# Nanobody design against an HTH iclR-type domain-containing protein

The target, an HTH iclR-type domain-containing protein from Actinomycetota: MAGPRMTLPTQLVLRTLMTDPTREYYGLEICAEAGLPSGTIHPILARLERVGWLRSRWEEVDPVREGRPRRRYYSIDPASVAPVRAALHRADRSATALAHLRPRLAGER

The starting nanobody, numbered sequentially rather than by an antibody scheme: QVQLQESGGGLVQAGGSLRLSCAASGSDISSADMTWYRQAPGKQREWVATMFPNGIILYASSVEGRFTLSRDNAKNTVYLQMNSLKPEDTAVYYCNLRRDRKRYWGQGTQVTVSS

Predicted complex (target, then binder):
Amino acid sequence: MAGPRMTLPTQLVLRTLMTDPTREYYGLEICAEAGLPSGTIHPILARLERVGWLRSRWEEVDPVREGRPRRRYYSIDPASVAPVRAALHRADRSATALAHLRPRLAGER
Amino acid sequence: QVQLQESGGGLVQAGGSLRLSCAASGSDISSADMTWYRQAPGKQREWVATMFPNGIILYASSVEGRFTLSRDNAKNTVYLQMNSLKPEDTAVYYCNLRRDRKRYWGQGTQVTVSS
Repeated sequence: MAGPRMTLPTQLVLRTLMTDPTREYYGLEICAEAGLPSGTIHPILARLERVGWLRSRWEEVDPVREGRPRRRYYSIDPASVAPVRAALHRADRSATALAHLRPRLAGER
Repeated sequence: QVQLQESGGGLVQAGGSLRLSCAASGSDISSADMTWYRQAPGKQREWVATMFPNGIILYASSVEGRFTLSRDNAKNTVYLQMNSLKPEDTAVYYCNLRRDRKRYWGQGTQVTVSS
């Protein structure tokens, strides 16, 4: 299956998760690490889960006891790490191609 | 109780090789996520490689092609073969066993790669 569209926010989410692809991350943590608001992150996480690149689960706590809603944790599906890495690599090549067109924008000091 | 003992660290020149071992007791490594992490002084702990129970092995981009993770189920031991070592690989290497969302850590083994 072809991967999802690799918008810059999607790349940032995936890079965050690829820091440790064996770890589970909750939504606010991903927002903080990727530097993106929750309204941007949640549609990306949902789409990545639908294409099978992420898995999710609900936190196993009693919300009443914890005094907060249950968190939803996300992790990269192990079989998808190779496709994710490849998609990020292709996106880097595209960014490199665009970077030689950006000297006027990037040269501002 | 689950216990992990790393060994095989040492001092090696750049371009050299080392083989790290992580012997586990109290849990069967074939049913757990077996991970190597490393931590250089003053830096955050970095994921290196993981073997899942289903046999999938993942490597960090910085080590792929140079490091090979393997296991010997009869000895309940995982190995990290580290080839083409670079000074940037200098760190304490930690073995981690994860099962049922619990993580168990070894005490670590020092790897030092000189230029």

All structures here are predictions, and each outcome is inferred from how a model scores the interface, not from measurement.

## Variant 1

Problem: The starting nanobody is the first template, meaning the best design so far. What does the CDR2 swap I56L do to it?

Solution: Predicted affinity is higher. The binder's I56 rests against target P78 and A79, whereas leucine touches only P78. Leucine branches farther from the backbone and may fit the proline ring better, though the contacts alone do not explain the gain. I56L enters the template.

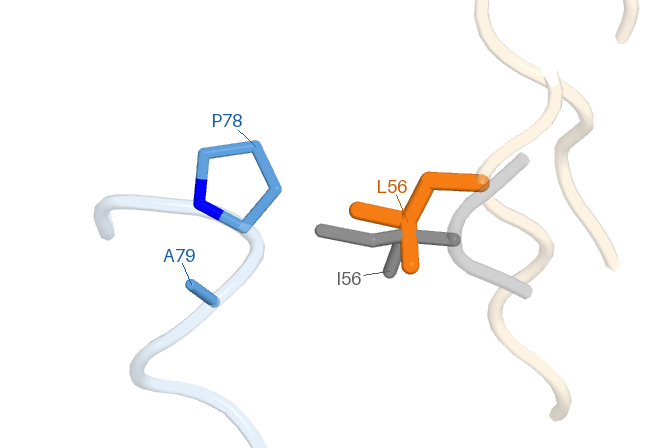
I56L beside target P78 and A79, with the old side chain gray, the new one orange and target residues blue. Dashes in these pictures mark polar contacts in a single prediction; the text follows the consensus of the predictions, so the two can differ.

## Variant 2

Problem: How does the template respond to F52E, also in CDR2?

Solution: Computed binding goes down sharply. The template's F52 lies against P78, in a target helix, and with glutamate the model cannot place the binder reliably. A charged group is probably a poor partner for the nonpolar proline ring. F52 stays.

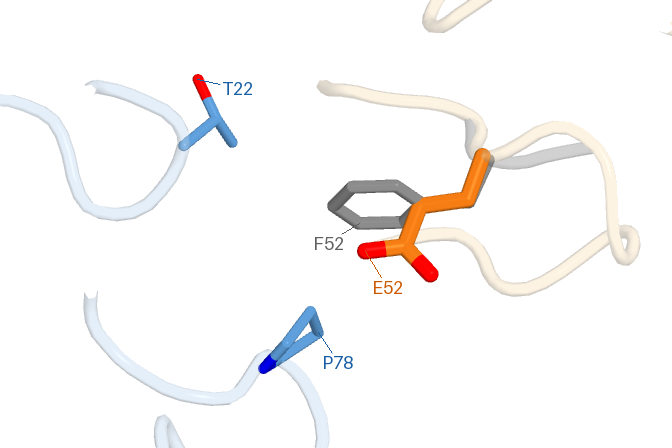
F52E laid onto the template's pose, near target T22 and P78.

## Variant 3

Problem: What comes of pairing F52V+Y59F in CDR2?

Solution: The variant is inferior by the score and is dropped. Valine shrinks the side chain facing target P78, and phenylalanine removes the hydroxyl from binder Y59. That tyrosine bonds to target R85 through its backbone, which phenylalanine shares. With the new pose uncertain, the cause remains open.

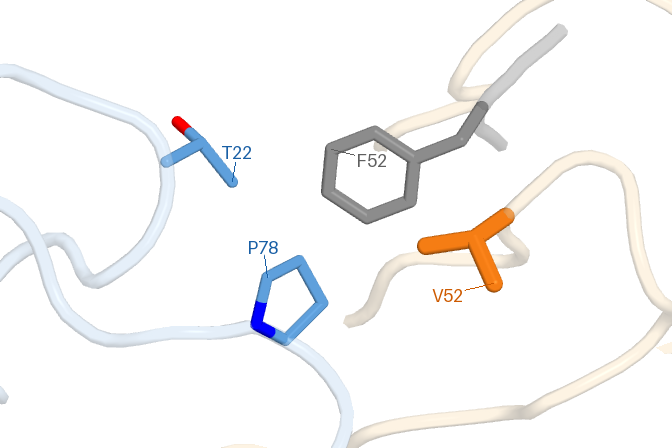
F52V with target T22 and P78.

## Variant 4

Problem: Where does L58F+R103Q, spanning CDR2 and CDR3, leave the design?

Solution: Predicted affinity is much lower, so the template stands. Binder L58 sits against V81 in the target helix, while binder R103 only grazes the target loop at T22 and R23. A rigid ring might crowd the helix, but no dependable pose emerges and neither swap is tested alone.

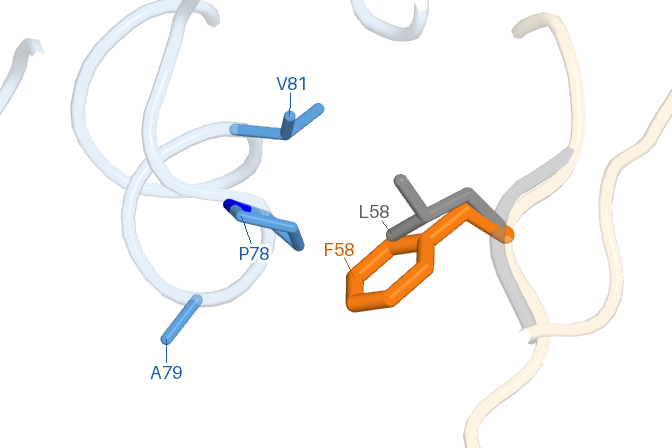
L58F superimposed on the template's pose, with target P78, A79 and V81.

## Variant 5

Problem: What happens with T50E+R101I, in CDR2 and CDR3?

Solution: Computed binding falls a long way, and the pair is discarded. The template's T50 nestles against target T22. Its R101 lies along target R57, despite their like charges, and forms a salt bridge with target E60. Isoleucine cannot make that bridge, and glutamate puts a charge in a close-fitting spot. Either could explain why the predicted complex becomes uncertain.

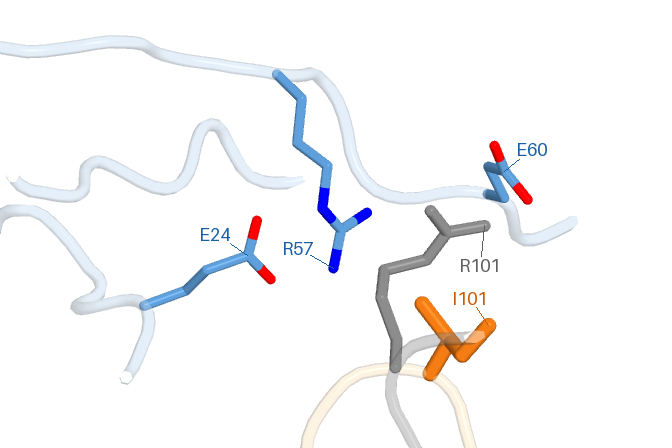
R101I near target E24, R57 and E60.

## Variant 6

Problem: How does the CDR3 swap R101V fare alone?

Solution: It is far inferior by the score, and R101 remains. Valine removes the like-charge pairing with target R57, but also gives up the salt bridge to target E60, and the model finds no convincing arrangement. This charged patch seems to need a partner with more reach or some polar bonding ability.

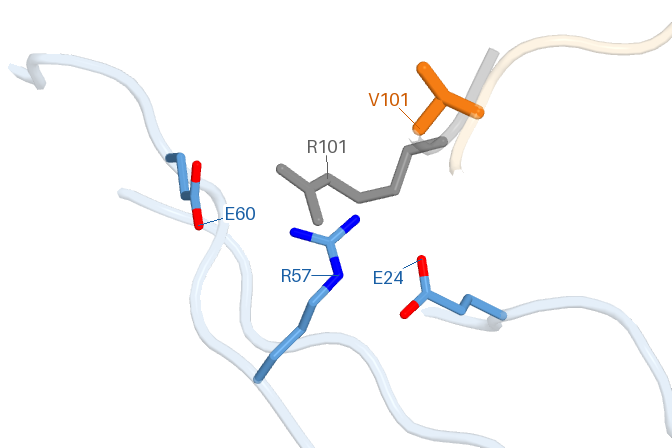
R101V near target E24, R57 and E60.

## Variant 7

Problem: What follows from R98N+R101Y, both in CDR3?

Solution: Predicted affinity is far lower, leaving the template unchanged. Binder R98 donates a hydrogen bond to the backbone of target T22, which the shorter asparagine may not reach. Tyrosine at binder position 101 is large but lacks the charge to pair with target E60. The pose is too doubtful to separate these possibilities.

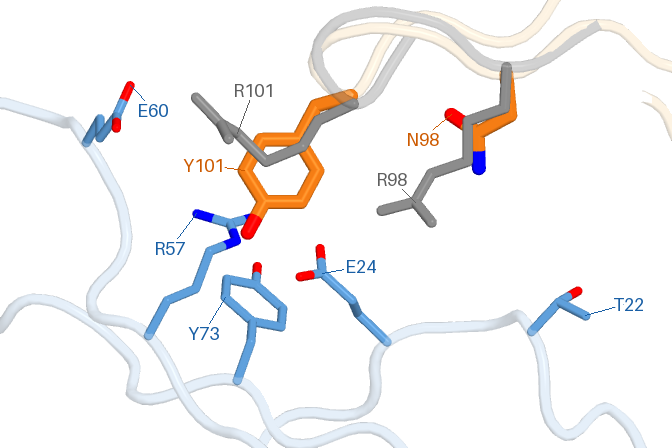
R98N+R101Y laid onto the template's pose, with target T22, E24, R57, E60 and Y73.

## Variant 8

Problem: What is the effect of F52L+Y59L+R98L+R101G across CDR2 and CDR3?

Solution: Computed binding drops steeply, with no trustworthy pose. Leucine and glycine cannot reproduce the side-chain bonds from binder R98 and R101 to target T22 and E60. The binder also loses two CDR2 rings, including the one against target P78. No single swap can be blamed, and none is kept.

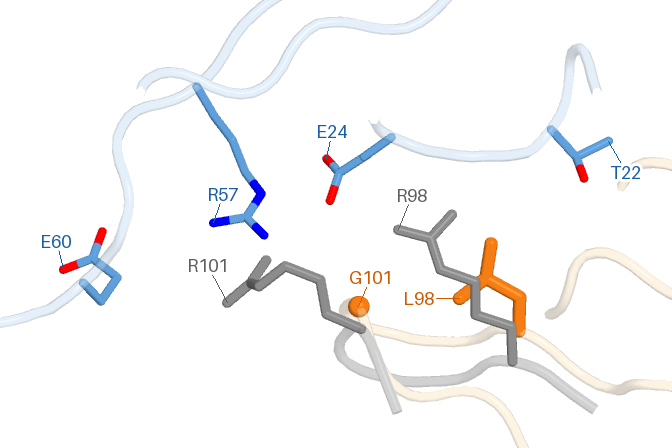
R98L+R101G with target T22, E24, R57 and E60.

## Variant 9

Problem: How does F52Y+L56K+Y59S+R101H, in the same two loops, compare with the template?

Solution: By the score it is inferior, and it is set aside. Both binder residues touching target P78 become more polar, which may weaken that nonpolar contact. Serine shortens the residue whose backbone meets target R85, and histidine replaces the arginine paired with target E60. The unsettled pose leaves each swap's share unknown.

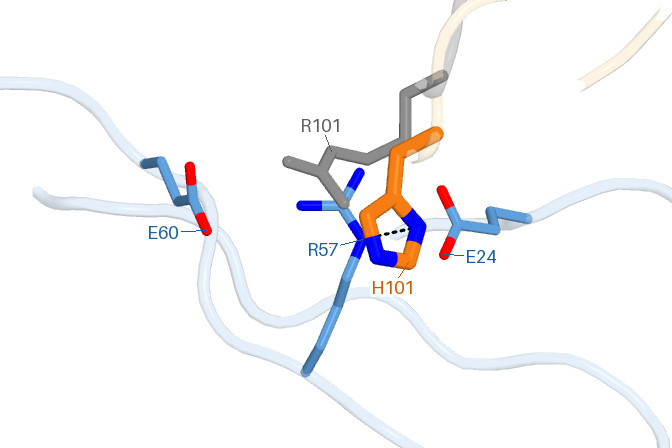
R101H near target E24, R57 and E60.

## Variant 10

Problem: What does R101E+R103Y in CDR3 do?

Solution: Predicted affinity is lower, and the template holds. Glutamate could attract target R57, but it could also repel target E60, the old arginine's partner, and nearby E24. Tyrosine replaces a binder residue that scarcely meets the target. Without a reliable structure, repulsion is only a plausible explanation.

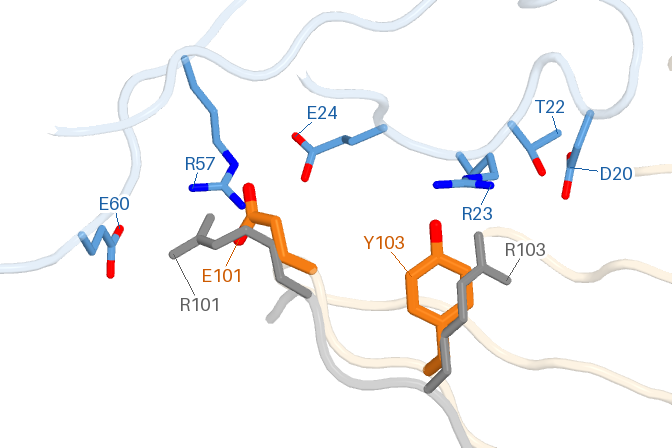
R101E+R103Y with target D20, T22, R23, E24, R57 and E60.

## Variant 11

Problem: What results from T50P+L58F+R101E+R103H, divided between CDR2 and CDR3?

Solution: Computed binding goes far down, and all four swaps are left behind. Proline may distort the binder's backbone where T50 meets target T22, phenylalanine adds bulk against target V81, and glutamate reverses the charge facing target E60. Histidine alters only a glancing contact. The model cannot settle on a complex, so these effects stay entangled.

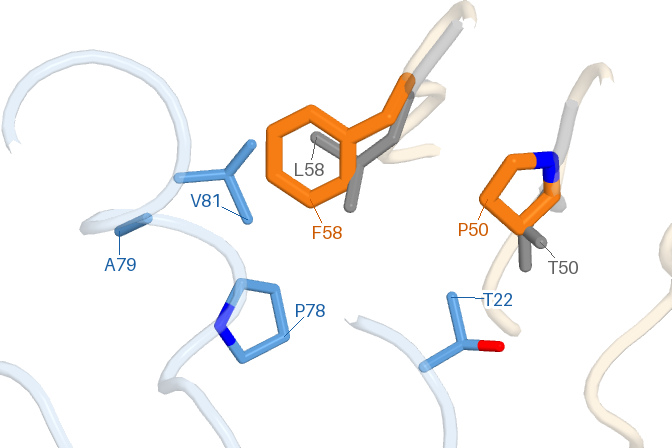
T50P+L58F superimposed on the template's pose, with target T22, P78, A79 and V81.

## Variant 12

Problem: How does the design take R98P, a lone swap in CDR3?

Solution: The result is greatly inferior by the score, so R98 stays. Proline cannot donate the arginine's hydrogen bond to the backbone of target T22, and no other swap supplies a substitute. Its ring may also bend the base of CDR3. Either effect could account for the poorly defined pose.

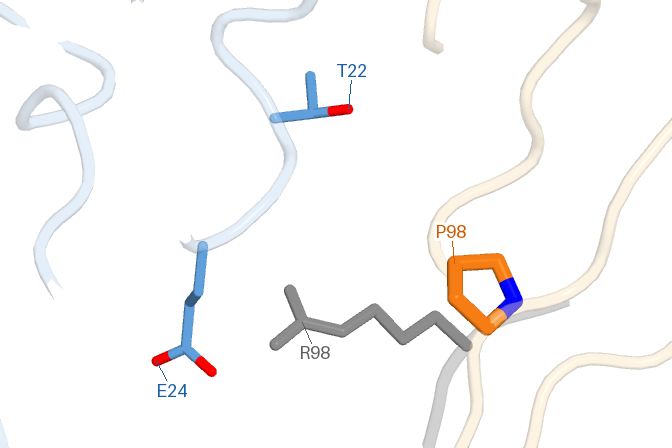
R98P near target T22 and E24.

## Variant 13

Problem: Where does T50I+F52L+Y59F+R101H, mostly in CDR2, stand against the template?

Solution: Predicted affinity is much lower, and nothing carries forward. The binder loses a hydroxyl beside target T22, a ring against target P78, the hydroxyl of Y59 and the arginine that pairs with target E60. Its placement becomes unreliable, and the combination cannot show how any one swap behaves.

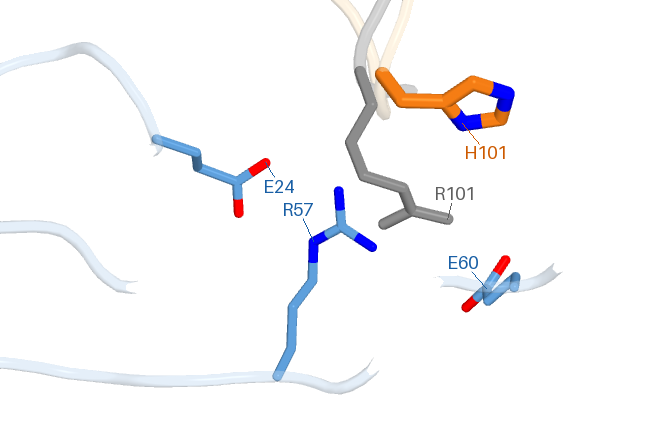
R101H laid onto the template's pose, near target E24, R57 and E60.

## Variant 14

Problem: What happens when T50N+R98I+R101E+R103D changes CDR2 and CDR3 together?

Solution: Computed binding goes down heavily, and the template is retained. Three binder arginines give way to one nonpolar and two acidic residues, near a target surface carrying D20, E24 and E60. Repulsion is a reasonable suspect, as is altering both binder T50 and R98 beside target T22. No credible pose is available to decide.

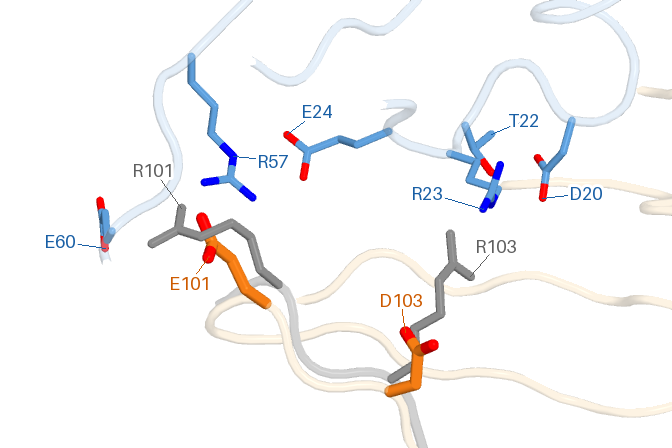
R101E+R103D superimposed on the template's pose, with target D20, T22, R23, E24, R57 and E60.

## Variant 15

Problem: What does the model make of T50Y+L56S+R98T+R103Y, again in CDR2 and CDR3?

Solution: The variant is far inferior by the score and goes no further. Tyrosine may be too large for binder position 50, serine offers target P78 little nonpolar surface, and threonine is probably too short to reach the backbone of target T22. These remain inferences, because the binder's position is uncertain.

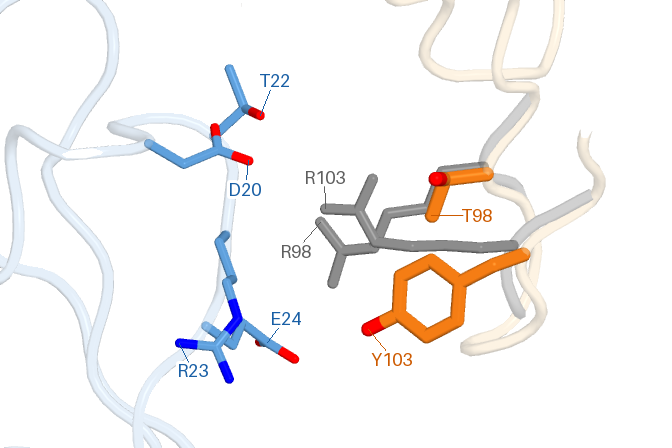
R98T+R103Y laid onto the template's pose, with target D20, T22, R23 and E24.

## Variant 16

Problem: What difference does Y59R make in CDR2?

Solution: Predicted affinity is about the same. Arginine keeps the hydrogen bond to target R85, as suits a bond made through the binder's backbone. Elsewhere, binder R103 gains a hydrogen bond to the backbone of target T22, while binder W47 loses touch with T22 and binder E64 loses its salt bridge to R85. These shifts may offset one another, and the template keeps Y59.

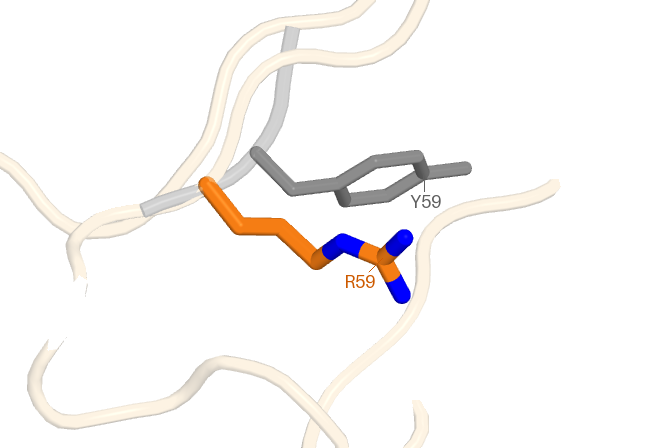
Y59R, with no target residue close enough to be drawn.

## Variant 17

Problem: How does D28S+T35K+R98K+R99K, spanning CDR1 and CDR3, perform?

Solution: Computed binding goes up. Binder T35 has no lasting target contact, but the longer lysine hydrogen-bonds to both the backbone and side chain of target T22. Binder K98 gives up the arginine's backbone bond and only brushes target T22 and E24. Nearby, binder T50 gains a hydrogen bond to T22 and binder F52 settles against it.

Binder positions 28 and 99 make no steady contact before or after. K35 appears to take over the hold on the target loop, although no variant isolates it. All four swaps join the template.

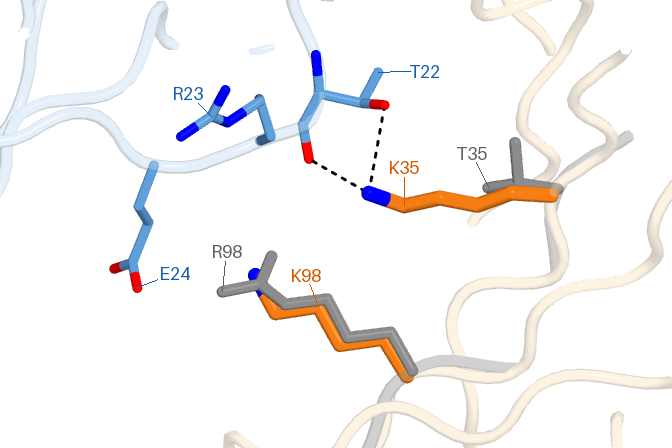
T35K+R98K with target T22, R23 and E24.

## Variant 18

Problem: What does R101H+R103H in CDR3 do to this template?

Solution: The variant is superior by the score, and both swaps are adopted. Binder H101 gives up the salt bridge to target E60, but still lies against target R57 and now hydrogen-bonds to both R57 and E24. Histidine is usually neutral and can donate and accept hydrogen bonds, which may suit these mixed charges better than arginine does.

Binder position 103 has no steady contact either way. Elsewhere, binder K35 gains a salt bridge to target D20, and binder W47 a hydrogen bond to target T22. The credit belongs to the pair in this setting, since R101H also appears in losing variants 9 and 13.

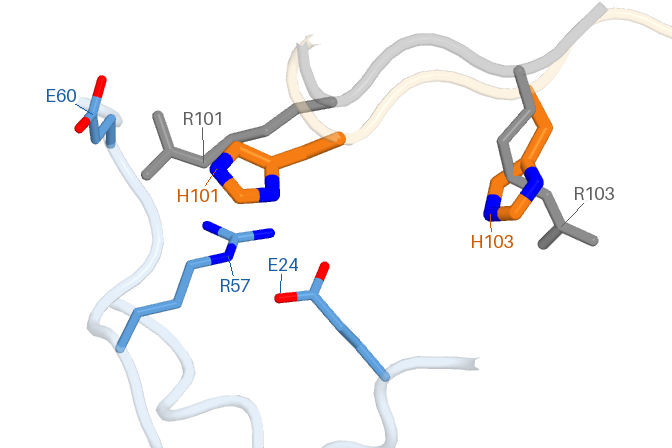
R101H+R103H with target E24, R57 and E60.

## Variant 19

Problem: What does F52V do on its own in CDR2?

Solution: Computed binding is essentially unchanged, and the template keeps F52. Valine still touches target P78 but no longer reaches target T22. Binder K35 and W47 also lose their close fit against T22, and W47 its hydrogen bond. The contacts do not explain why this costs so little, but a smaller nonpolar residue seems adequate in this template.

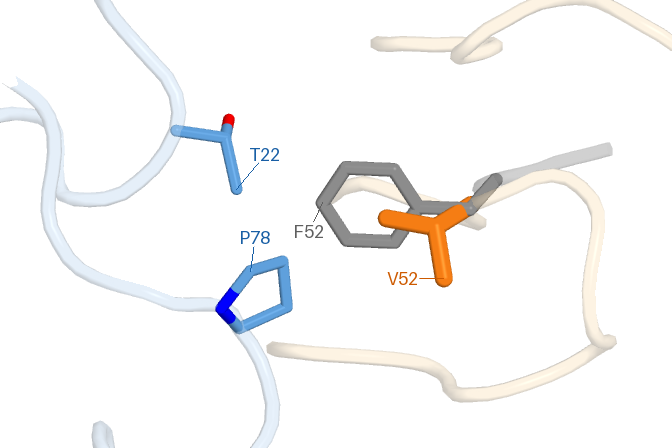
F52V with target T22 and P78.

## What this target wants from a binder

The best design is variant 18, carrying D28S+T35K+I56L+R98K+R99K+R101H+R103H. Its predicted affinity is far higher than the starting nanobody's, and its interface is modelled with moderate confidence.

Final sequence: QVQLQESGGGLVQAGGSLRLSCAASGSSISSADMKWYRQAPGKQREWVATMFPNGLILYASSVEGRFTLSRDNAKNTVYLQMNSLKPEDTAVYYCNLKKDHKHYWGQGTQVTVSS

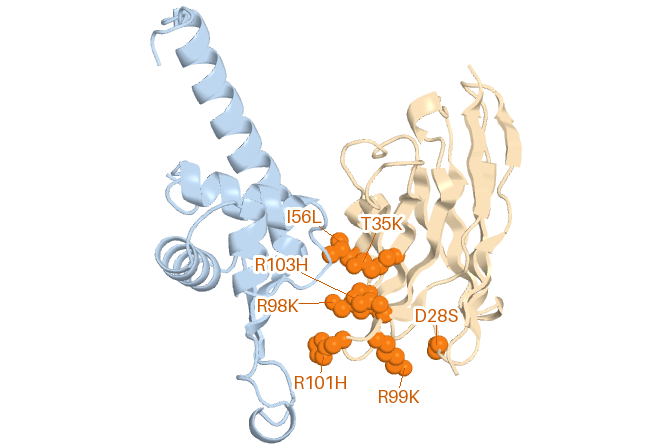
The final complex, with the target pale blue, the binder pale orange and side chains that differ from the start as orange spheres.

At the target's D20–T22 loop, the predictions favor hydrogen-bonding side chains with a close fit. Binder K35 bonds to D20 and T22, framework residues Y37 and W47 cover the loop, and the small T50 bonds to T22.

Along the target helix, they favor nonpolar residues at binder positions 52, 56 and 58, facing P78 and V81. Leucine outperforms isoleucine at 56, and phenylalanine or valine serves at 52 in the final design. Target R85 meets binder E64 and the backbone of position 59, where arginine is tolerated.

Beside target E24 and R57, the favored residue at binder position 101 is histidine, accompanied by H103.

The clearest predicted liabilities are glutamate at binder position 52, proline at 98 and valine at 101. Acidic residues in CDR3 and replacements for T50 or L58 also look unpromising, though they are tested only alongside other swaps.